# Fitting a helical minibinder to a bacterial copper-binding protein

The surface that the binder covers on this copper-binding protein from Gammaproteobacteria consists of β-strands and adjoining loops, where exposed hydrophobic side chains lie among polar groups. All structures are computed rather than measured, and each outcome comes from comparing predicted interfaces.

Target sequence: KPGTVHTVATAQAVGVITAIDTKENILTLDHEAIPAIKWPAMTMGFKVADPALLNGLTVGEKVDFELKIEGESQIIVAVKKSS

Starting binder, 94 residues: SVLREFMKLIKELLKVIKKGEKEDVKKRLKKLIRDIKRLKKSGSEKEKKFFTIVEVNLKNFLKELDTNKDSEKVIENMKAYFTFKHRQLVEELQ

Co-folded model of the target and the binder:
């Protein structure tokens, strides 16, 4: 709760959606560098934790998204249009 | 296991990337895609889903190597991705 700091294996990221795969629940993004995991700007596909996160998204939108690091995977757990 | 074999294949790709010849990197990347398809067939359901994402990203890198004027940037991006994946696998498989 308040005042507690936890090391959580997540990373904040920004990117433009280049593809949406609703069958496999994969969001492909041309993303800016992600310093928390030392990734440069590049285009990558990510599994989405909740298919509902894809609702209302369109190719070409710039979004803020959150990656959760689970073992060998990076999974999108939140998506929000960039303002 | 299929994840240990993938880890070994990443190490081999990273050696080729460090030498820096674009056509050698493309050849090894194509081989890795074939190996991933094989590993996916013998993996668990969780491993099949993991390799599906890997396959998508490998095909994206290959497409970028063929079409991007700045192939050195693509190779640097590949280096970052595979270095990260290798580190994750080492931690998971200990």
């Amino acid at each position: 709760k308040p005042g507690t700091v936890h090391t959580v294996a997540t990373a904040q990221a920004v990117g433009v959606i280049t593809a949406i795969d609703t069958k496999e629940n994969i969001l492909t993004l041309d993303h800016e560098a992600i310093p928390a995991i030392k990734w440069p700007a590049m285009t990558m596909g990510f599994k989405v934790a909740d298919p509902a996160l894809l609702n209302g998204l369109t190719v070409g939108e710039k979004v803020d998204f959150e990656l959760k690091i689970e073992g060998e995977s990076q999974i999108i757990v939140a998506v929000k249009k960039s303002s | 296991s299929v994840l240990r074999e993938f880890m070994k294949l990443i190490k081999e790709l990273l050696k080729v990337i460090k030498k820096g010849e674009k056509e050698d990197v493309k050849k090894r990347l194509k081989k890795l895609i074939r190996d991933i398809k094989r590993l996916k067939k013998s993996g668990s359901e969780k491993e099949k889903k993991f390799f599906t994402i890997v396959e998508v990203n490998l095909k994206n890198f290959l497409k970028e190597l063929d079409t991007n004027k700045d192939s050195e940037k693509v190779i640097e991006n590949m280096k970052a991705y595979f270095t990260f994946k290798h580190r994750q696998l080492v931690e998971e498989l200990q």

Initially, the binder's third helix lies against target Ile26 and the strand from Met42 to Lys47. Its fourth reaches the target's loop from Ile37 to Ala41, and its fifth meets target Glu72 and Gln74. Every edit is made in the binder, and each mutant is built on and compared with the running best, at first the starting design.

## 1. Positions 84 and 88

With asparagine in place of Phe84 and glutamate in place of Gln88, the modelled interface deteriorates. No reliable pose emerges. Phe84 originally rests on target Ile37, Trp39 and Gln74, while Gln88 hydrogen-bonds to target Gly71 and Gln74. Lost hydrophobic cover or repulsion from target Glu72 could be responsible.

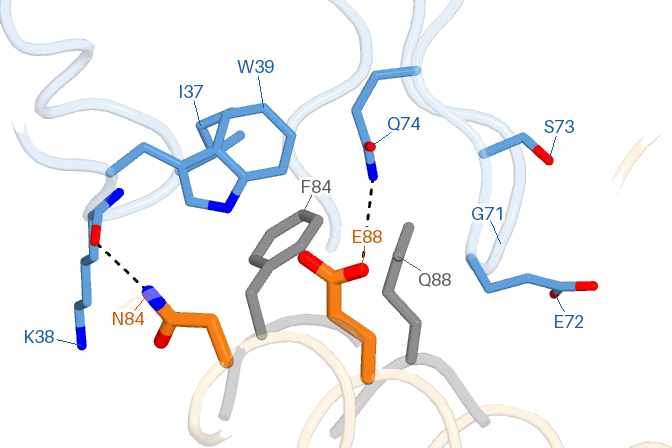
Asn84 and Glu88 near target Ile37, Trp39, Glu72 and Gln74, with old side chains gray, new ones orange and target residues blue. Throughout, dashed lines are the polar contacts of just the one model drawn; the discussion ignores those that don't recur across predictions.

## 2. Positions 60 and 89

Arginine in place of Asn60 and aspartate in place of Leu89 are strongly disfavored by the calculation. The original residues only graze target Thr28 and Glu72, respectively. The mutant cannot be placed confidently, perhaps because arginine crowds the strands or aspartate repels Glu72.

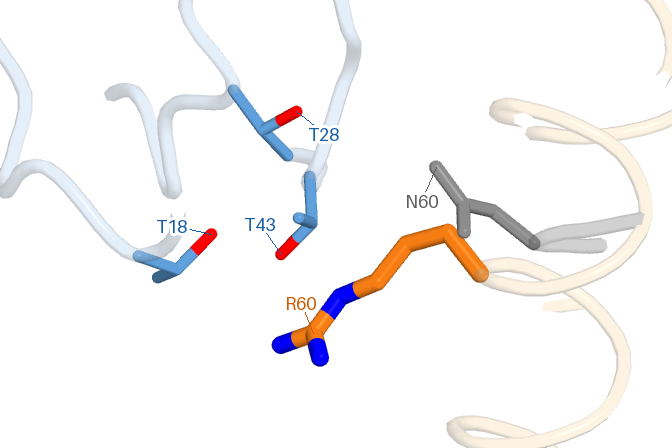
Arginine in place of Asn60, near target Thr28 and Thr43.

## 3. Positions 22, 43 and 91

Arginine in place of Lys22, with alanine in place of both Gly43 and Glu91, leaves predicted affinity essentially unchanged. None of these positions holds a steady contact with the target before or after, and the edits are not kept.

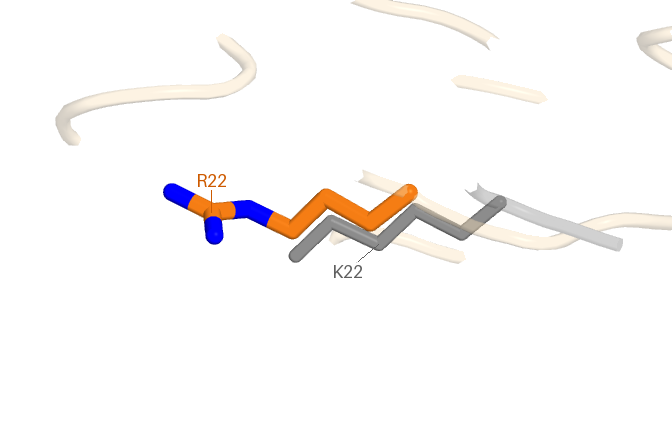
Arginine in place of Lys22, with no target residue close enough to draw.

## 4. Positions 53 and 73

The mutant with tryptophan in place of Ile53 and aspartate in place of Lys73 scores far below the running best. Ile53 fits against target Ile26 and Lys47, whereas Lys73 merely brushes target Ala41. The bulky indole may not fit, although no dependable pose is available to show this.

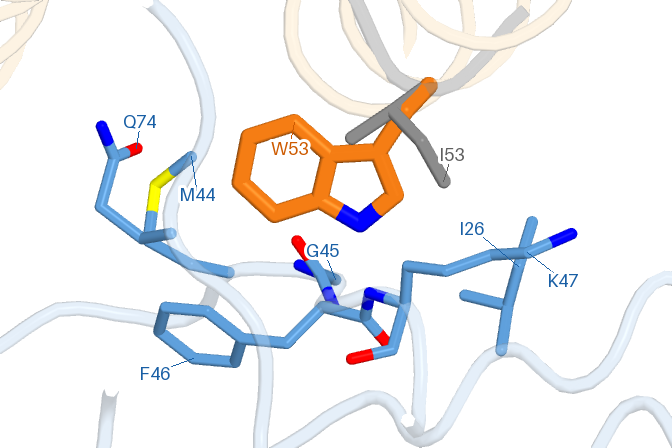
Trp53 overlaid on the earlier pose, near target Ile26, Phe46 and Lys47.

## 5. Positions 73 and 88

Predicted affinity decreases with asparagine in place of Lys73 and aspartate in place of Gln88. The binder's placement becomes uncertain. As in mutant 1, an acid replaces a hydrogen-bonding amide beside target Glu72, suggesting charge repulsion, though neither mutant isolates it.

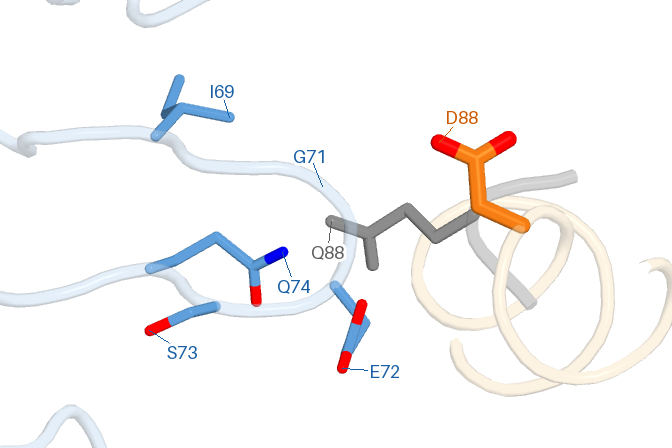
Aspartate in place of Gln88, near target Gly71, Glu72 and Gln74.

## 6. Positions 57, 84 and 85

With glycine in place of Asn57, threonine in place of Phe84 and isoleucine in place of Lys85, the modelled interface deteriorates sharply. No trustworthy pose remains. The edits remove an aromatic ring and the side chains that hydrogen-bond to target Gly45 (Asn57) and to target Glu72 and Gln74 (Lys85).

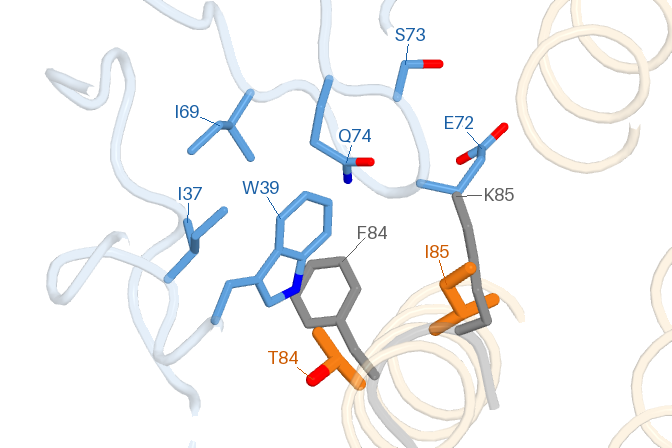
Thr84 and Ile85 near target Ile37, Trp39, Glu72 and Gln74.

## 7. Positions 3, 61 and 84

The calculation disfavors glutamine in place of Leu3, valine in place of Phe61 and leucine in place of Phe84. Leu3 is peripheral, but Phe61 covers target Met42 and Met44, which valine may be too short to reach. The pose is unresolved, and both rings go at once, so their effects cannot be separated.

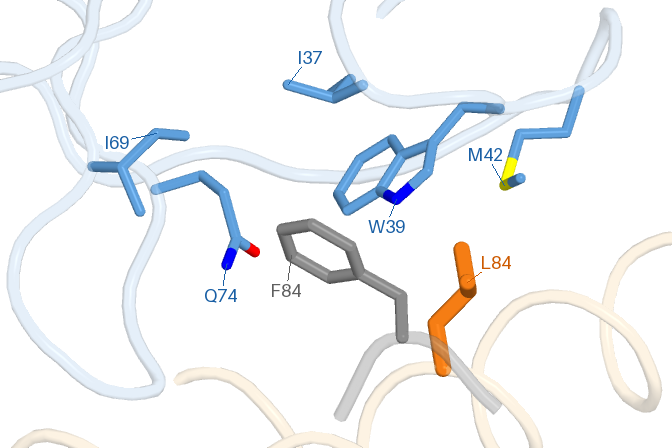
Leucine in place of Phe84, near target Ile37, Trp39 and Gln74.

## 8. Positions 57 and 84

Glycine in place of Asn57 and histidine in place of Phe84 greatly decrease predicted affinity. No convincing pose results. Glycine has no side chain to bond with the backbone of target Gly45 and tends to weaken helices, while histidine offers target Ile37 and Trp39 a more polar ring.

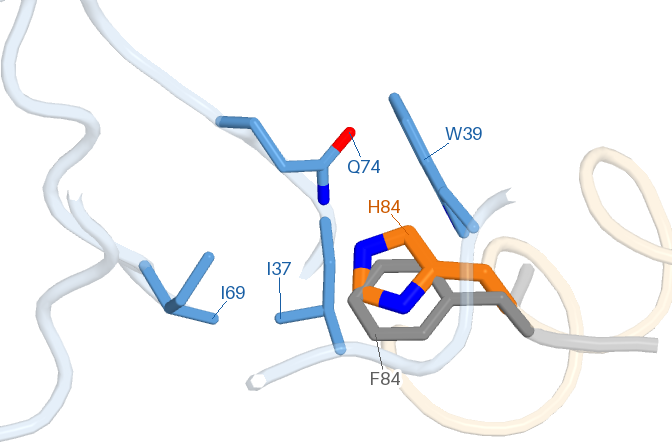
His84 overlaid on the earlier pose, near target Ile37 and Trp39.

## 9. Positions 57 and 77

Serine in place of Asn57 with leucine in place of Asn77 scores far below the running best. The asparagines hydrogen-bond to the target backbone at Gly45 and Ala41, respectively. Serine may fall short and leucine's side chain cannot form such a bond, which could explain the lack of a settled pose.

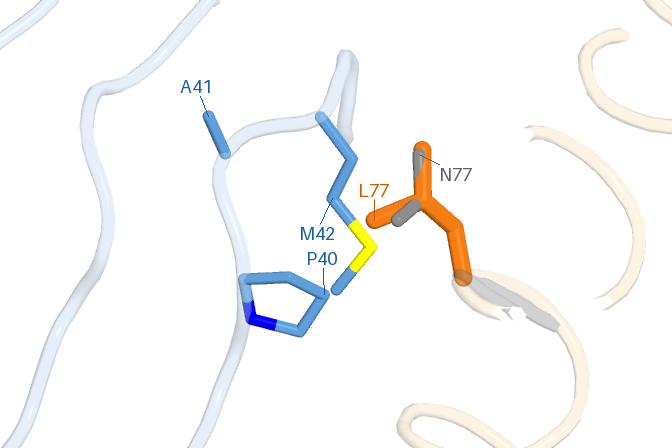
Leu77 overlaid on the earlier pose, near target Pro40, Ala41 and Met42.

## 10. Positions 53 and 61

The modelled interface deteriorates greatly with aspartate in place of Ile53 and histidine in place of Phe61. The binder is not reliably placed. Both edits put polar groups where hydrophobic ones cover target Ile26, Met42 and Met44, and burying them would probably be costly.

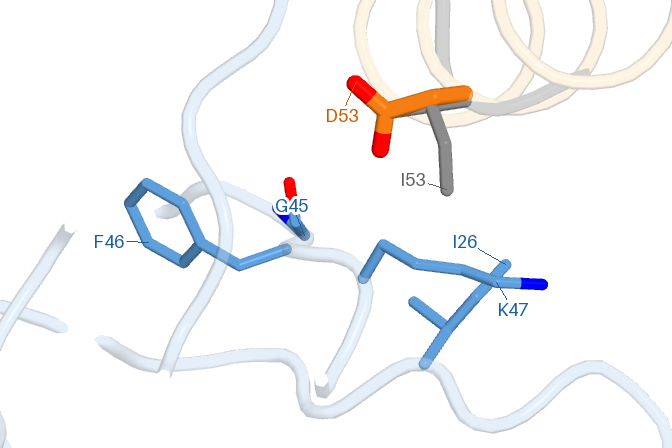
Asp53 overlaid on the earlier pose, near target Ile26 and Lys47.

## 11. Positions 77, 81 and 84

Tyrosine in place of Asn77, arginine in place of Tyr81 and asparagine in place of Phe84 score about level with the running best. The pose shifts. Tyr77 lies against target Trp39, Pro40 and Met42. Positions 81 and 84 leave target Trp39, with Arg81 forming a salt bridge and Asn84 a hydrogen bond to target Glu72. These gains seem to offset the lost packing, and the edits are not retained.

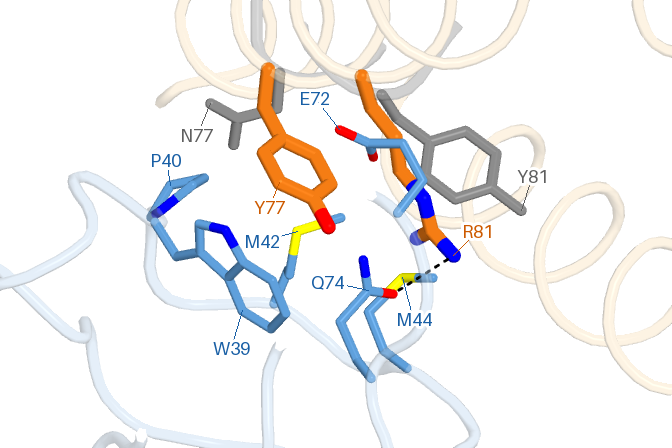
Tyr77 and Arg81 near target Trp39, Met42 and Glu72, with the old binder overlaid on the new pose.

## 12. Positions 53, 57 and 84

Serine in place of Ile53, leucine in place of Asn57 and isoleucine in place of Phe84 are heavily disfavored by the calculation. The pose is indeterminate. Position 84 stays hydrophobic, but the third helix gives up both the bulk that meets target Ile26 and the amide that bonds to target Gly45.

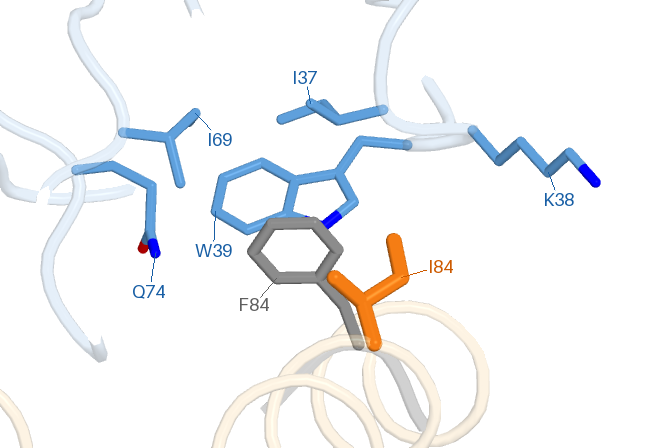
Ile84 overlaid on the earlier pose, near target Ile37 and Trp39.

## 13. Positions 56 and 84

With histidine in place of Val56 and leucine in place of Phe84, predicted affinity increases. Valine scarcely reaches target Ile26, whereas histidine rests on it and hydrogen-bonds to target Thr28. Leu84 keeps phenylalanine's partners, so a ring appears dispensable here. Binder Ile53 trades target Lys47 for Gly45 and Phe46, and binder Asn60 bonds to the backbone of target Thr43. This mutant becomes the running best.

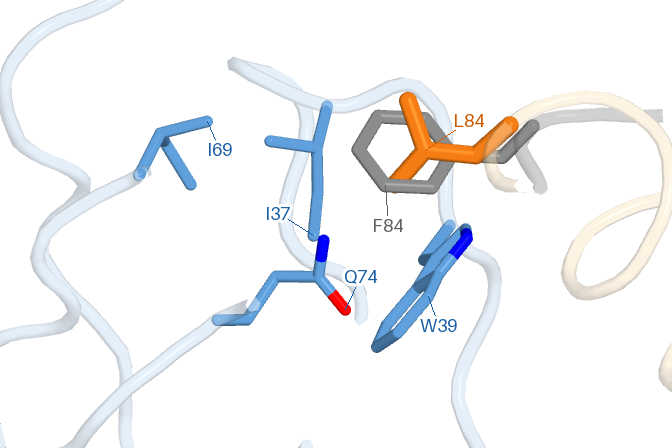
Leucine in place of Phe84, beside target Ile37, Trp39 and Gln74.

## 14. Positions 16 and 60

Alanine in place of Val16 and isoleucine in place of Asn60 greatly improve the modelled interface. Position 16 makes no steady target contact in either form. Ile60 exchanges asparagine's hydrogen bond for packing against target Thr43 and Met44, so added nonpolar contact is the likelier cause. Both edits are carried forward.

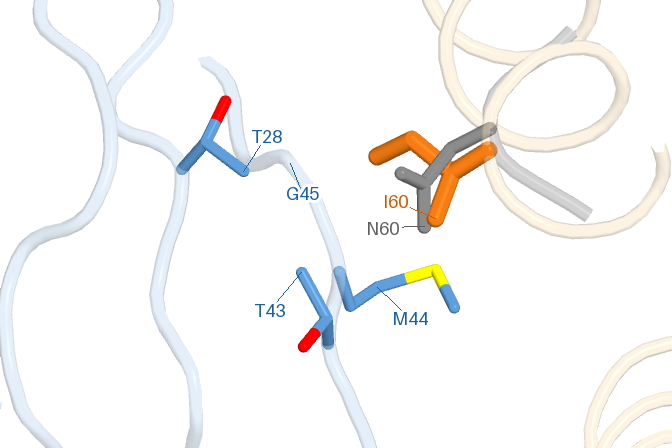
Isoleucine in place of Asn60, near target Thr43 and Met44.

## 15. Positions 77 and 85

The mutant with histidine in place of Asn77 and serine in place of Lys85 scores below the running best. His77 adds contacts with target Pro40 and Ala41, but Ser85 loses lysine's hydrogen bonds to target Glu72 and Gln74, and binder Gln88 also releases Gln74. Those losses may outweigh the gains, and neither edit is kept.

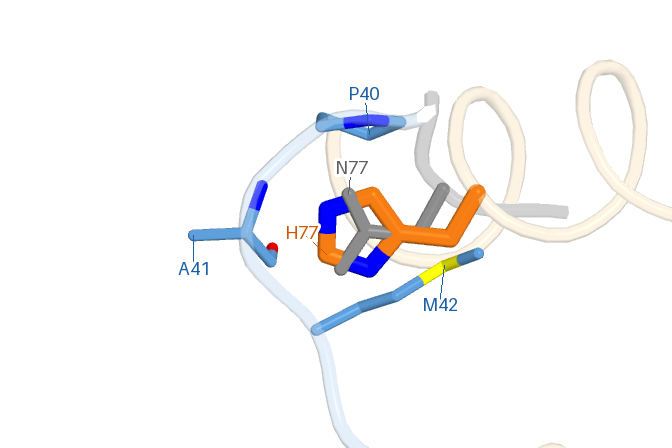
Histidine in place of Asn77, near target Pro40, Ala41 and Met42.

## 16. Positions 52, 64 and 80

Predicted affinity decreases steeply with serine in place of Thr52, isoleucine in place of Glu64 and valine in place of Ala80. The first two forfeit only marginal contacts. Val80 still meets target Pro40 but loses the hydrogen bond from its backbone to target Trp39. Binder Phe61 and Leu84 also leave target Met44 and Ile37, as though valine props the surfaces apart.

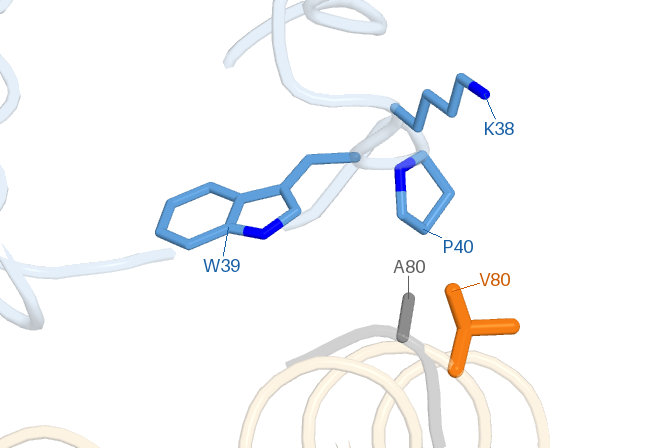
Valine in place of Ala80, near target Trp39 and Pro40.

## 17. Positions 14, 85 and 89

The calculation favors isoleucine in place of Leu14, serine in place of Lys85 and alanine in place of Leu89. Position 14 has no steady target contact. Ser85 keeps a hydrogen bond to target Gln74, unlike in mutant 15, so its effect seems to depend on context. Ala89 gives up packing on target Glu72, which now bonds to the backbone of binder Arg87 and Gln88, perhaps because smaller side chains leave room. All three edits enter the running best.

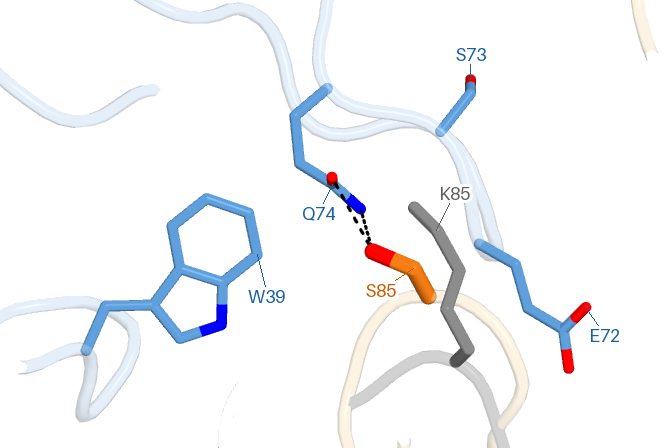
Serine in place of Lys85, near target Glu72 and Gln74.

## 18. Positions 61 and 80

Isoleucine in place of Phe61 and valine in place of Ala80 make the modelled interface deteriorate severely. Ile61 does not maintain phenylalanine's contact with target Met44. Val80 again loses the bond to target Trp39, and binder Leu84 again leaves target Ile37. The repetition suggests that position 80 has little spare room.

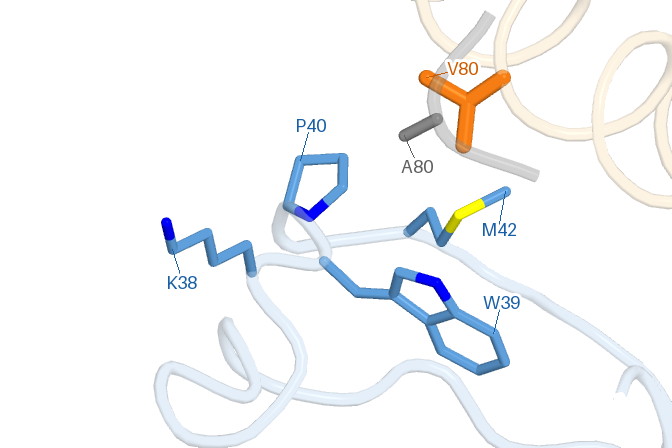
Valine in place of Ala80, beside target Trp39, Pro40 and Met42.

## 19. Positions 60 and 87

Threonine in place of Ile60 with methionine in place of Arg87 scores far below the running best. Thr60 touches target Thr43 but no longer Met44, and Met87 loses the hydrogen bond from its backbone to target Glu72. Together with mutant 14, this suggests that position 60 benefits from nonpolar reach.

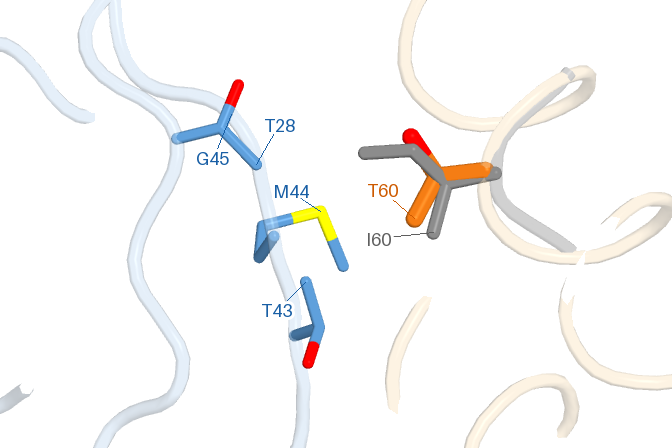
Threonine in place of Ile60, near target Thr43 and Met44.

## What the target asks of a binder

The best design overall is mutant 17, which accumulates Ile14, Ala16, His56, Ile60, Leu84, Ser85 and Ala89. It scores far above the starting design, and its interface is predicted with confidence.

Final sequence: SVLREFMKLIKELIKAIKKGEKEDVKKRLKKLIRDIKRLKKSGSEKEKKFFTIVEHNLKIFLKELDTNKDSEKVIENMKAYFTLSHRQAVEELQ

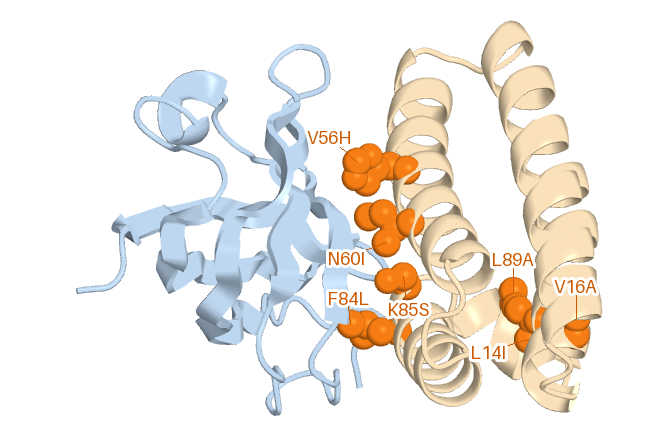
The final complex, with the target pale blue, the binder pale orange and side chains that differ from the start as orange spheres.

Because every mutant combines edits, preferences at single positions remain inferences. Along the strands, the predictions favor hydrophobic binder residues: Ile53 against target Ile26, and Ile60 and Phe61 around target Met44. Polar groups are favored where they find a partner, as His56 does in target Thr28 and Asn57 in the backbone of target Gly45.

At the loops, the predictions favor a small Ala80 against target Pro40, with Tyr81 and Leu84 covering target Trp39 and Asn77 meeting target Met42. Small residues at 85 and 89, introduced together, accompany hydrogen bonds from the binder backbone to target Glu72.

The calculations argue against acids at binder positions 88 and 89, valine at 80, very bulky or polar residues at 53, arginine or threonine at 60, and the loss of Asn57 or Phe61.